Mutating a minibinder against a four helix bundle protein

The target is a four helix bundle protein from Acidobacteriota, or possibly one domain of it: MNDPEVTMQNALPKNPLIAHSKALEAAGMAIALVIRVPAPLKSIADQAIRSASSVPANLSEGHGRFGRDRMHHWRIAYASAKEIDTHLRLLAQAGAIDKSRTNTALELFDQVRAMTWRLINPTG

The starting design is a minibinder of 75 residues: MESVNEAKKIGKMIKKVVKEHYPKYYPQMAELFEEFEKIVNSPDFEKNLEAFYDIIEKISKELSKVLKEYEEENQ

Modelled complex:
């Protein structure tokens, strides 16, 4: 019987340092995309920057902690990676940011979510 | 205000992570990090954010290259 957790383990790396560095790359790209967005969509762009920044910040906090504190921060990182996906899609749909670069950032945050999920849910 | 401050934190965090955890790759990014520090510490920083936006993009692109090289060497 194949264990789905073992199969998922083989698909993506479990190295927290790679997850953190990928999150930094994704956040930097998202910030570069949205930081010039003017009114009236600036409040969405500001939310995108906060969500994007939260991902690597909380991965870093969890990396330096243990047990339940570590998991708390990594779960916040995971949720923030979901939030940034929504903000970027809204801005791109409105025509406020470049759609091709948005797709690249979304793919990076998909990878970050998958890596963070593995950090939170290691195989037993 | 908060958005720019968060972006500064990300740039400083990237520098710290590369220096501490990817030291092999720090030399190829060191000039970008020095330029970043000059830009964010400039008295004119808030008057012209173009340089800040540009250096964030350059750091992001170079980090992508570093990450790819690291993954290839450690797989």

The site is mostly helical. On the target, Leu17, Ile18, Leu24, Ile31, Ile35 and Ile49 form a hydrophobic surface around the small Gly28, accompanied by the charges of Glu25, Arg36, Asp46, Arg50 and Arg101. The binder lays its first and third helices on this surface, with a contribution from its loop residue Tyr22. Every structure and outcome here is a computed view of the interface, and none comes from a laboratory measurement.

The first variant changes binder isoleucine 56 to glutamine, leucine 63 to arginine and leucine 67 to glycine, and modelling suggests that this greatly hinders recognition of the target. All three lie on the third helix, where Ile56 covers target Gly28, Leu63 meets target Leu24 and Glu25, and Leu67 rests on target Lys22. The variant cannot be placed reliably. Losing so much hydrophobic surface is a likely cause, and glycine may also loosen the helix.

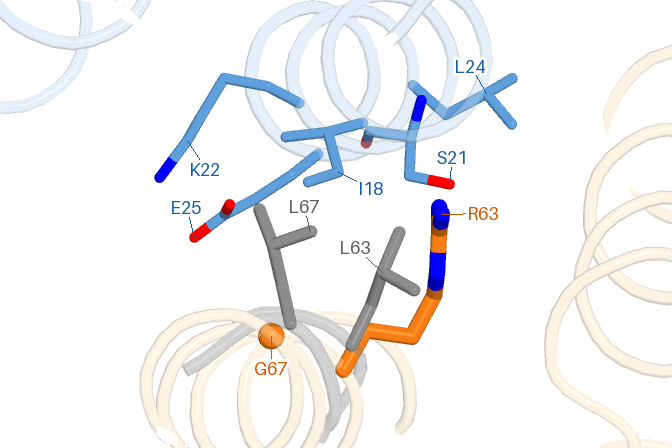
Binder leucine 63 to arginine and leucine 67 to glycine, overlaid on the earlier pose near target Lys22, Leu24 and Glu25, with old side chains gray, new ones orange and target residues blue. The close-ups each come from a single predicted structure, whose polar contacts are dashed; the text follows the consensus of the predictions, so the two can differ.

The variant with binder tyrosine 22 to phenylalanine, aspartate 54 to serine and tyrosine 70 to arginine is predicted to engage the target far less strongly than the starting design. Beforehand, Tyr22 lies against target Leu17 and Ser21, Asp54 grazes target Arg36, and Tyr70 covers target Ile18. Afterwards no dependable pose emerges. A hydroxyl, a negative charge and an aromatic ring go at once, and any of them could matter.

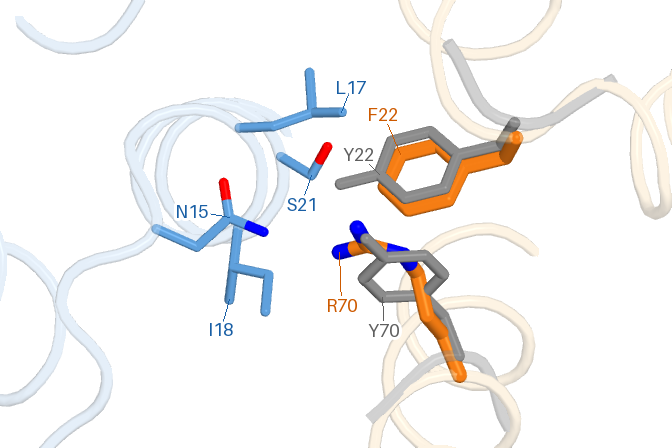
Binder tyrosine 22 to phenylalanine and tyrosine 70 to arginine, overlaid on the earlier pose near target Leu17, Ile18 and Ser21.

If tyrosine 53 to phenylalanine and serine 60 to aspartate are introduced into the binder, binding is predicted to weaken sharply. Tyr53 sits against target Ile35 and Arg36, while Ser60 just reaches target Glu25, Gly28 and Met29. The variant has no convincing placement. Phenylalanine preserves the ring, so I suspect the aspartate, which would bring a partly buried negative charge close to target Glu25.

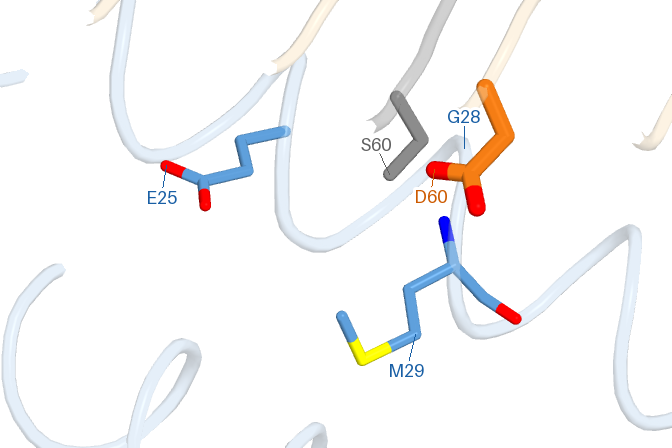
Binder serine 60 to aspartate, with target Glu25, Gly28 and Met29.

Given binder glutamate 57 to glutamine, leucine 63 to valine and leucine 67 to phenylalanine, the variant is expected to fall far short of the starting design in binding. Neutral glutamine cannot reproduce the salt bridge from Glu57 to target Arg101. Valine has less reach toward target Leu24, and phenylalanine needs more room beside target Lys22. These are plausible costs, though the pose is too uncertain to show which applies.

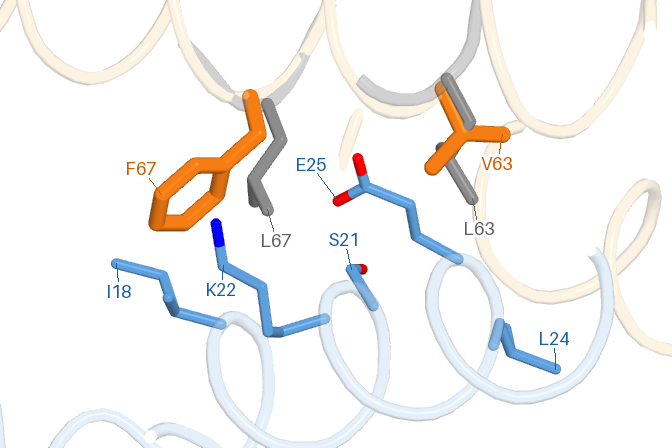
Binder leucine 63 to valine and leucine 67 to phenylalanine, overlaid on the earlier pose near target Lys22, Leu24 and Glu25.

Modelling suggests that changing binder glutamate 6 to leucine and serine 60 to threonine enhances recognition of the target. On the first helix, Leu6 gives up the glutamate's hydrogen bond to target Ser53 but still lies against that residue, and adds target Ile49 and Arg50. On the third, Thr60 settles onto target Gly28, which serine only brushed. Binder Glu50 also gains packing against target Arg36. Both mutations seem to put nonpolar carbon where the target can accept it, though their shares cannot be separated. Both are carried forward in the best design so far.

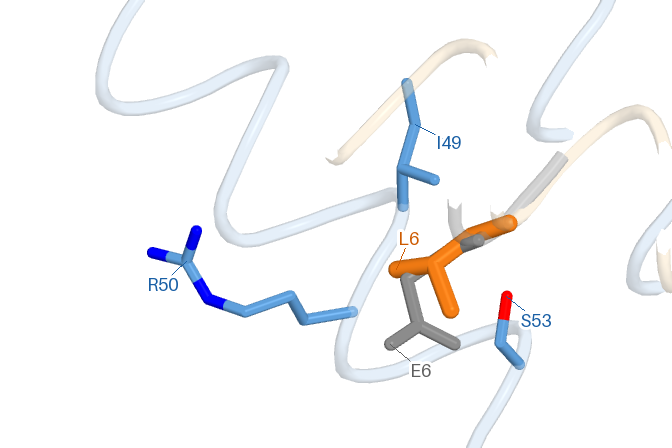
Binder glutamate 6 to leucine, with target Ile49, Arg50 and Ser53.

The variant with binder serine 3 to aspartate, isoleucine 56 to valine and glutamate 71 to isoleucine is computed to engage the target much less strongly than the best design so far. Ser3 hydrogen bonds to target Asp46, so aspartate would set like charges together. Valine trims the side chain over target Gly28, whereas Glu71 has only a glancing contact with target Ile18 to lose. Repulsion is a reasonable guess, but there is no reliable pose to check it against.

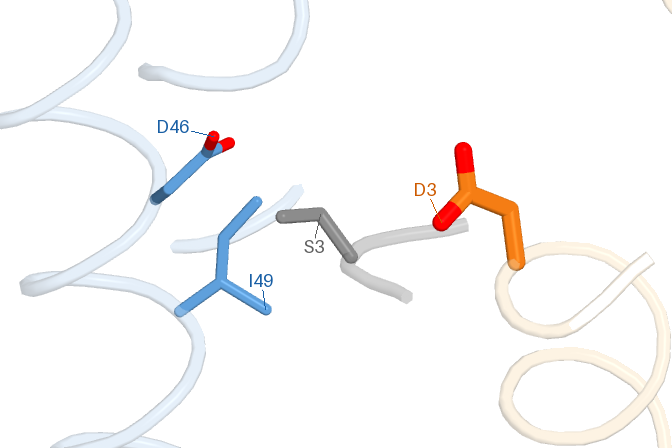
Binder serine 3 to aspartate, overlaid on the earlier pose near target Asp46 and Ile49.

If the binder takes isoleucine 14 to tryptophan and tyrosine 53 to tryptophan, predicted binding drops steeply. Ile14 already fits against target Leu24, and Tyr53 against target Ile35 and Arg36. The variant finds no clear seat, perhaps because an indole on each contacting helix is more bulk than the interface can hold.

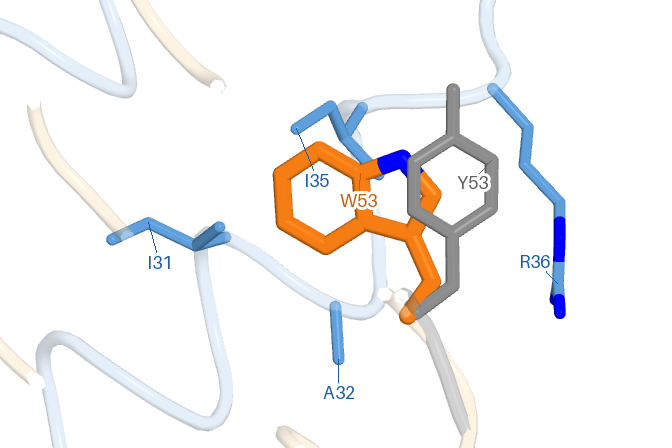
Binder tyrosine 53 to tryptophan, overlaid on the earlier pose near target Ile35 and Arg36.

With binder glutamate 57 to arginine and glutamate 71 to histidine, expected binding falls far below that of the best design so far. Glu57 rests on target Ala32 and pairs with target Arg101, while Glu71 hardly reaches target Ile18. The new contacts cannot be read with confidence, but the charge reversal is the likelier cause, since it would turn an attraction into a repulsion.

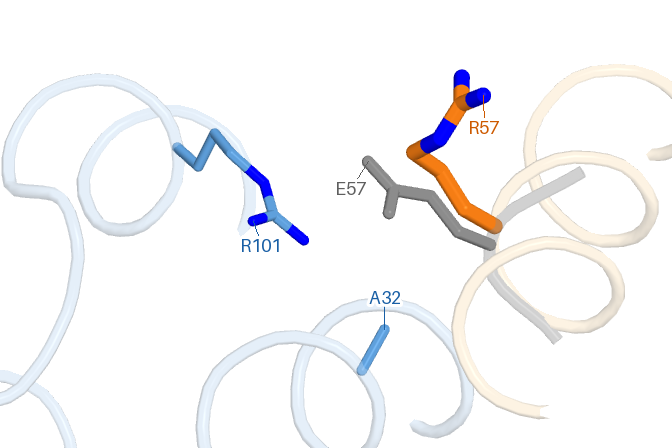
Binder glutamate 57 to arginine, with target Ala32 and Arg101.

The prediction for binder leucine 6 to threonine together with tyrosine 53 to tryptophan is much poorer recognition. Threonine is probably too short to span target Ile49, Arg50 and Ser53 as Leu6 does, and it is less suited to a helix. Both variants carrying Trp53 lack a trustworthy pose, which hints at crowding near target Ile35 and Arg36, although neither tests tryptophan alone.

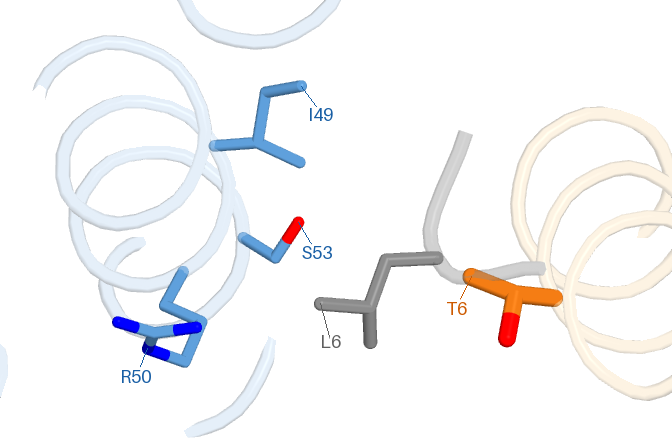
Binder leucine 6 to threonine, overlaid on the earlier pose near target Ile49, Arg50 and Ser53.

The variant with binder valine 4 to tyrosine and leucine 6 to glutamate is predicted to engage the target less strongly than the best design so far. Val4 has no steady partner, and Tyr4 only skims target Lys42. Glu6 keeps target Ile49 and Arg50 but loses Ser53. The binder shifts, gaining among other contacts a hydrogen bond from its Tyr22 to target His20, while its Ser3, Ala7 and Ile10 leave target Ile49, Ile31 and Leu24, respectively. The first helix apparently sits less well, and either mutation could be responsible.

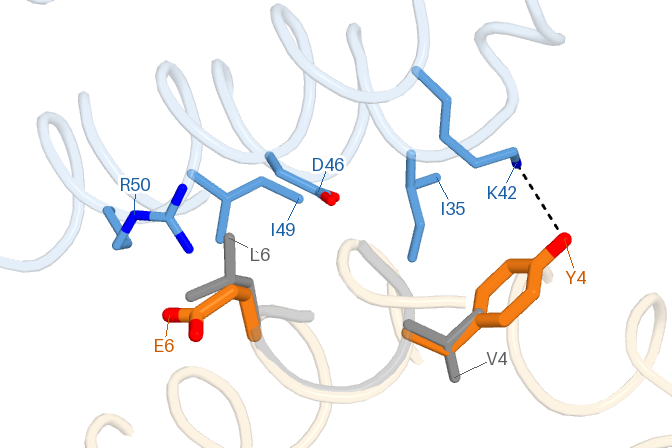
Binder valine 4 to tyrosine and leucine 6 to glutamate near target Lys42, Ile49 and Arg50, with the old binder overlaid on the new pose.

If valine 4 to isoleucine, histidine 21 to asparagine and tyrosine 53 to phenylalanine are introduced into the binder, binding is predicted to improve greatly. The longer Ile4 reaches target Ile35, where valine had no steady contact. Asn21 keeps the histidine's contact with target Leu17, and Phe53 stays on target Ile35 and Arg36. Elsewhere, binder Glu2 regains the starting design's salt bridge to target Arg50, Thr60 adds target Met29 and Leu67 adds target Glu25. Binder Ile10, Tyr22 and Glu50 each lose some packing.

Enclosing target Ile35 between nonpolar side chains from both helices may explain the gain, but no mutation is isolated. Phe53 is evidently acceptable here, which strengthens the earlier suspicion of binder Asp60. All three mutations join Leu6 and Thr60 in the best design so far.

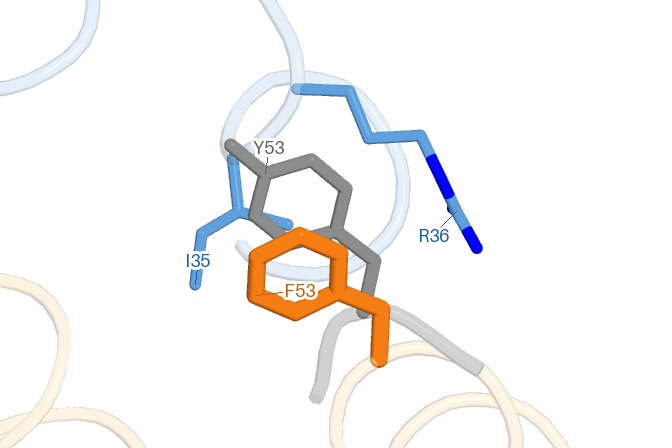
Binder tyrosine 53 to phenylalanine, with target Ile35 and Arg36.

Given binder leucine 67 to tyrosine, tyrosine 70 to serine and asparagine 74 to histidine, the variant is expected to bind far more weakly than the best design so far. Leu67 nestles among target Ser21, Lys22 and Glu25, Tyr70 covers target Ile18, and Asn74 has no regular partner. The variant's placement is unresolved. Tyrosine may be too large at 67, and serine too small at 70 to shield the target's isoleucine.

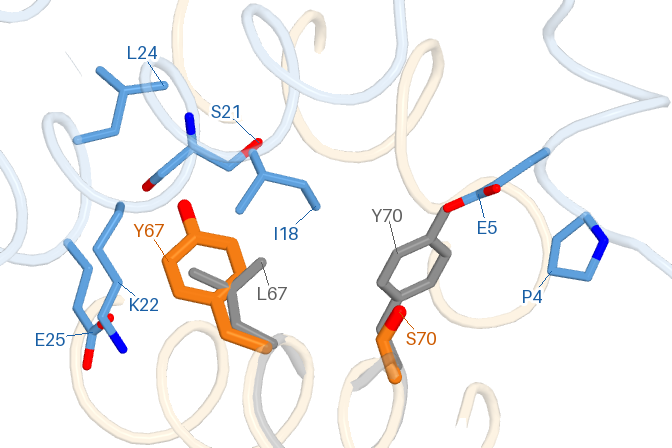
Binder leucine 67 to tyrosine and tyrosine 70 to serine, overlaid on the earlier pose near target Ile18, Ser21, Lys22 and Glu25.

Modelling suggests that changing binder isoleucine 10 to threonine and threonine 60 to serine severely hinders recognition. Thr10 still meets target Ile31 and Ser53, but Ser60 only brushes target Gly28, Met29 and Ala32. The binder moves, and although its Ile56 gains target Ile31 and Ala32, its Ser3, Leu6 and Ala7 lose packing. Both mutations remove carbon from the middle of the interface, which probably loosens the fit.

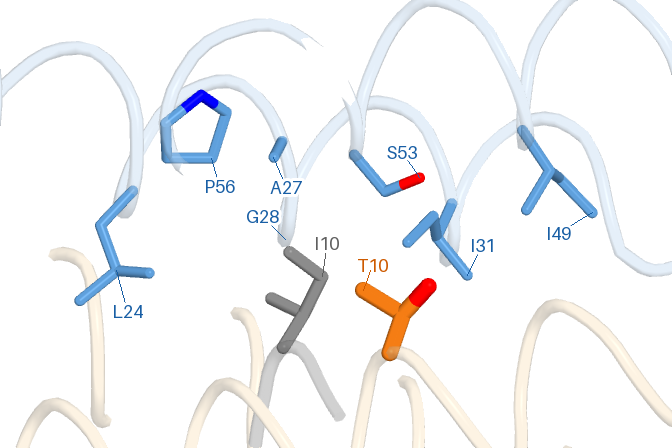
Binder isoleucine 10 to threonine, with target Leu24, Ile31 and Ser53.

The variant with binder asparagine 21 to aspartate and leucine 67 to phenylalanine is computed to engage the target far less strongly than the best design so far. Asp21 leaves target Leu17 for a salt bridge with target Arg36. Phe67 lands on target Lys42, Asp46 and Ile49, well away from the leucine's partners, and the bridge from binder Glu2 to target Arg50 disappears. This is a different docking arrangement, and its new contacts apparently do not repay those abandoned.

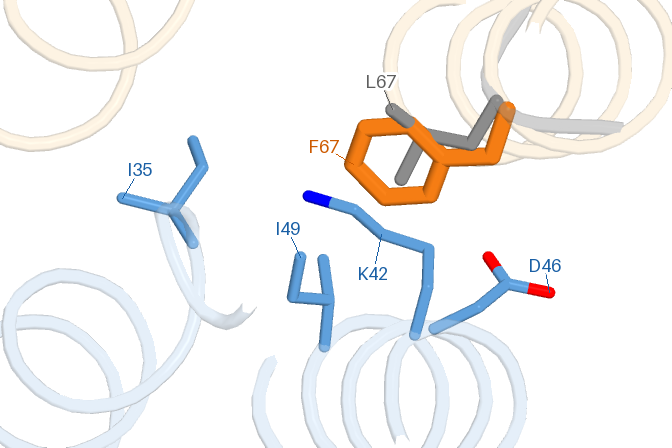
Binder leucine 67 to phenylalanine near target Lys42, Asp46 and Ile49, with the old binder overlaid on the new pose.

If the binder receives glutamate 2 to alanine and asparagine 74 to valine, binding is predicted to weaken greatly. Ala2 cannot pair with target Arg50 and merely grazes target Asp46. Val74 finds target Ile18, where asparagine had no steady contact, but the pose shifts and binder Ser3, Leu6 and Ala7 again lose packing. The salt bridge may help position the first helix, or the new valine contact may draw the binder out of register.

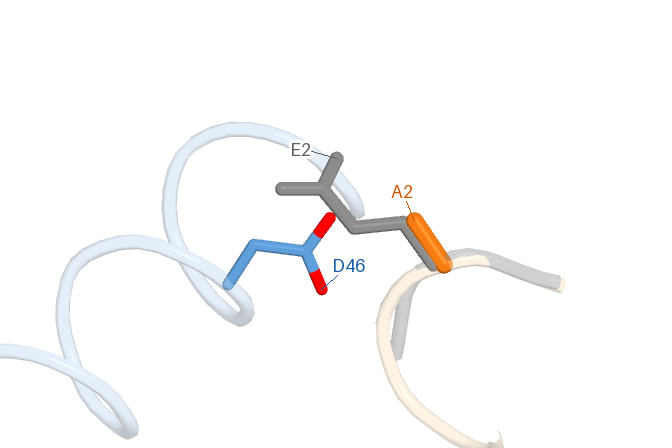
Binder glutamate 2 to alanine near target Asp46, with the old binder overlaid on the new pose.

Given binder leucine 6 to tyrosine, phenylalanine 53 to leucine and tyrosine 70 to aspartate, the variant is expected to fall short of the best design so far in binding. Tyr6 retains target Ile49, Arg50 and Ser53, and Leu53 retains target Ile35 and Arg36. Asp70, however, lets go of target Ile18. That lost hydrophobic contact is the most visible cost, seemingly not offset by binder Ile10 reaching target Ala27 and Thr60 reaching target Glu25.

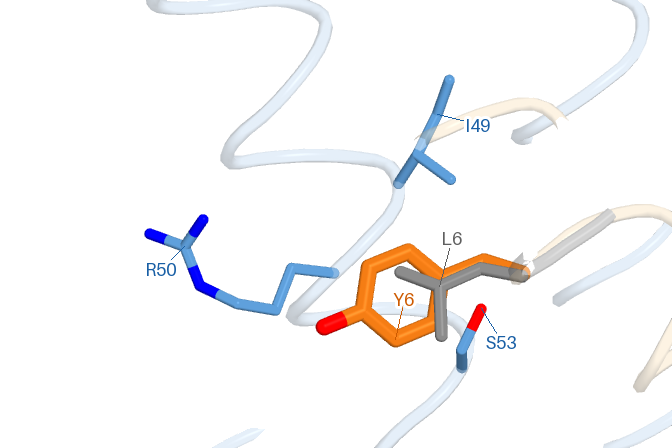
Binder leucine 6 to tyrosine, with target Ile49, Arg50 and Ser53.

Modelling suggests that binder glutamate 50 to tyrosine, tyrosine 70 to phenylalanine and asparagine 74 to glutamate together greatly impair recognition. Tyr50 cannot keep the glutamate's salt bridge to target Arg36, whereas Phe70 retains a ring that could cover target Ile18, and Asn74 has no steady contact to lose. The missing charge pair is my first suspect, but without a credible pose that remains an inference.

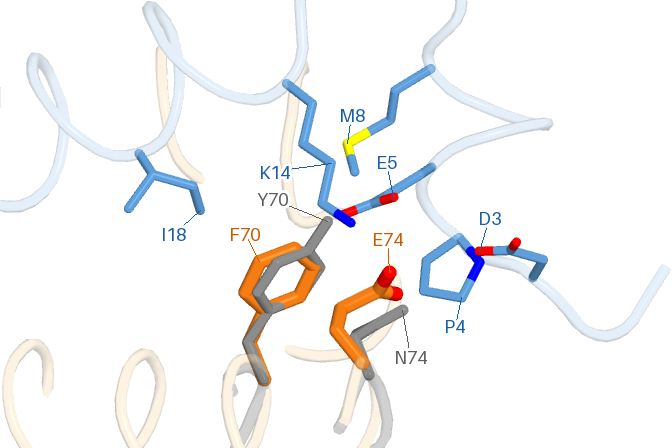
Binder tyrosine 70 to phenylalanine and asparagine 74 to glutamate, overlaid on the earlier pose near target Glu5, Lys14 and Ile18.

The best design overall carries valine 4 to isoleucine, glutamate 6 to leucine, histidine 21 to asparagine, tyrosine 53 to phenylalanine and serine 60 to threonine. Its interface is confidently modelled, and it is predicted to bind far better than the starting design: MESINLAKKIGKMIKKVVKENYPKYYPQMAELFEEFEKIVNSPDFEKNLEAFFDIIEKITKELSKVLKEYEEENQ

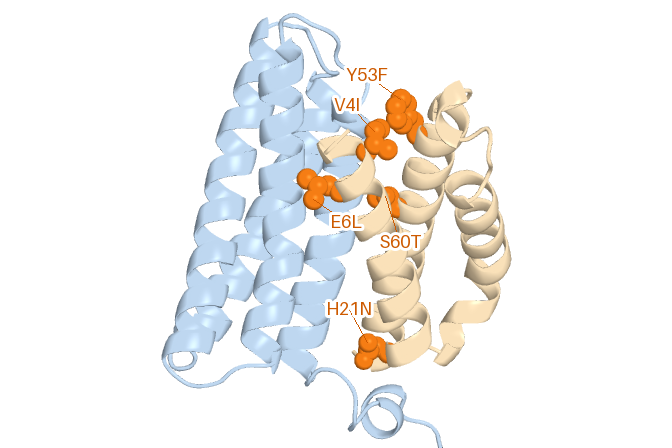
The whole final complex, with the target pale blue, the binder pale orange and the side chains that differ from the start as orange spheres.

The predictions favor a binder with two closely fitted, largely nonpolar helical faces, though every mutation came with others and single preferences are inferred. On the first helix, they favor isoleucine at 4 against target Ile35, leucine at 6 by target Ile49 and isoleucine at 10 on target Ile31, with binder Met13, Ile14 and Val17 around target Leu24. Binder Asn21 and Tyr22 cover target Leu17. On the third helix, they favor phenylalanine at 53 on target Ile35, a compact threonine at 60 over target Gly28 and Met29, leucines at 63 and 67, and tyrosine at 70 over target Ile18.

Around that core, the predictions favor complementary polar groups: binder Glu2 for target Arg50, Glu50 and Asp54 for target Arg36, Glu57 for target Arg101, and serines at 3 and 64 for target Asp46 and Glu25. They argue against removing or reversing those binder charges, placing acids at 3 or 60, putting tryptophan at 14 or 53 or a ring at 67, and shrinking the central hydrophobic side chains or making them polar.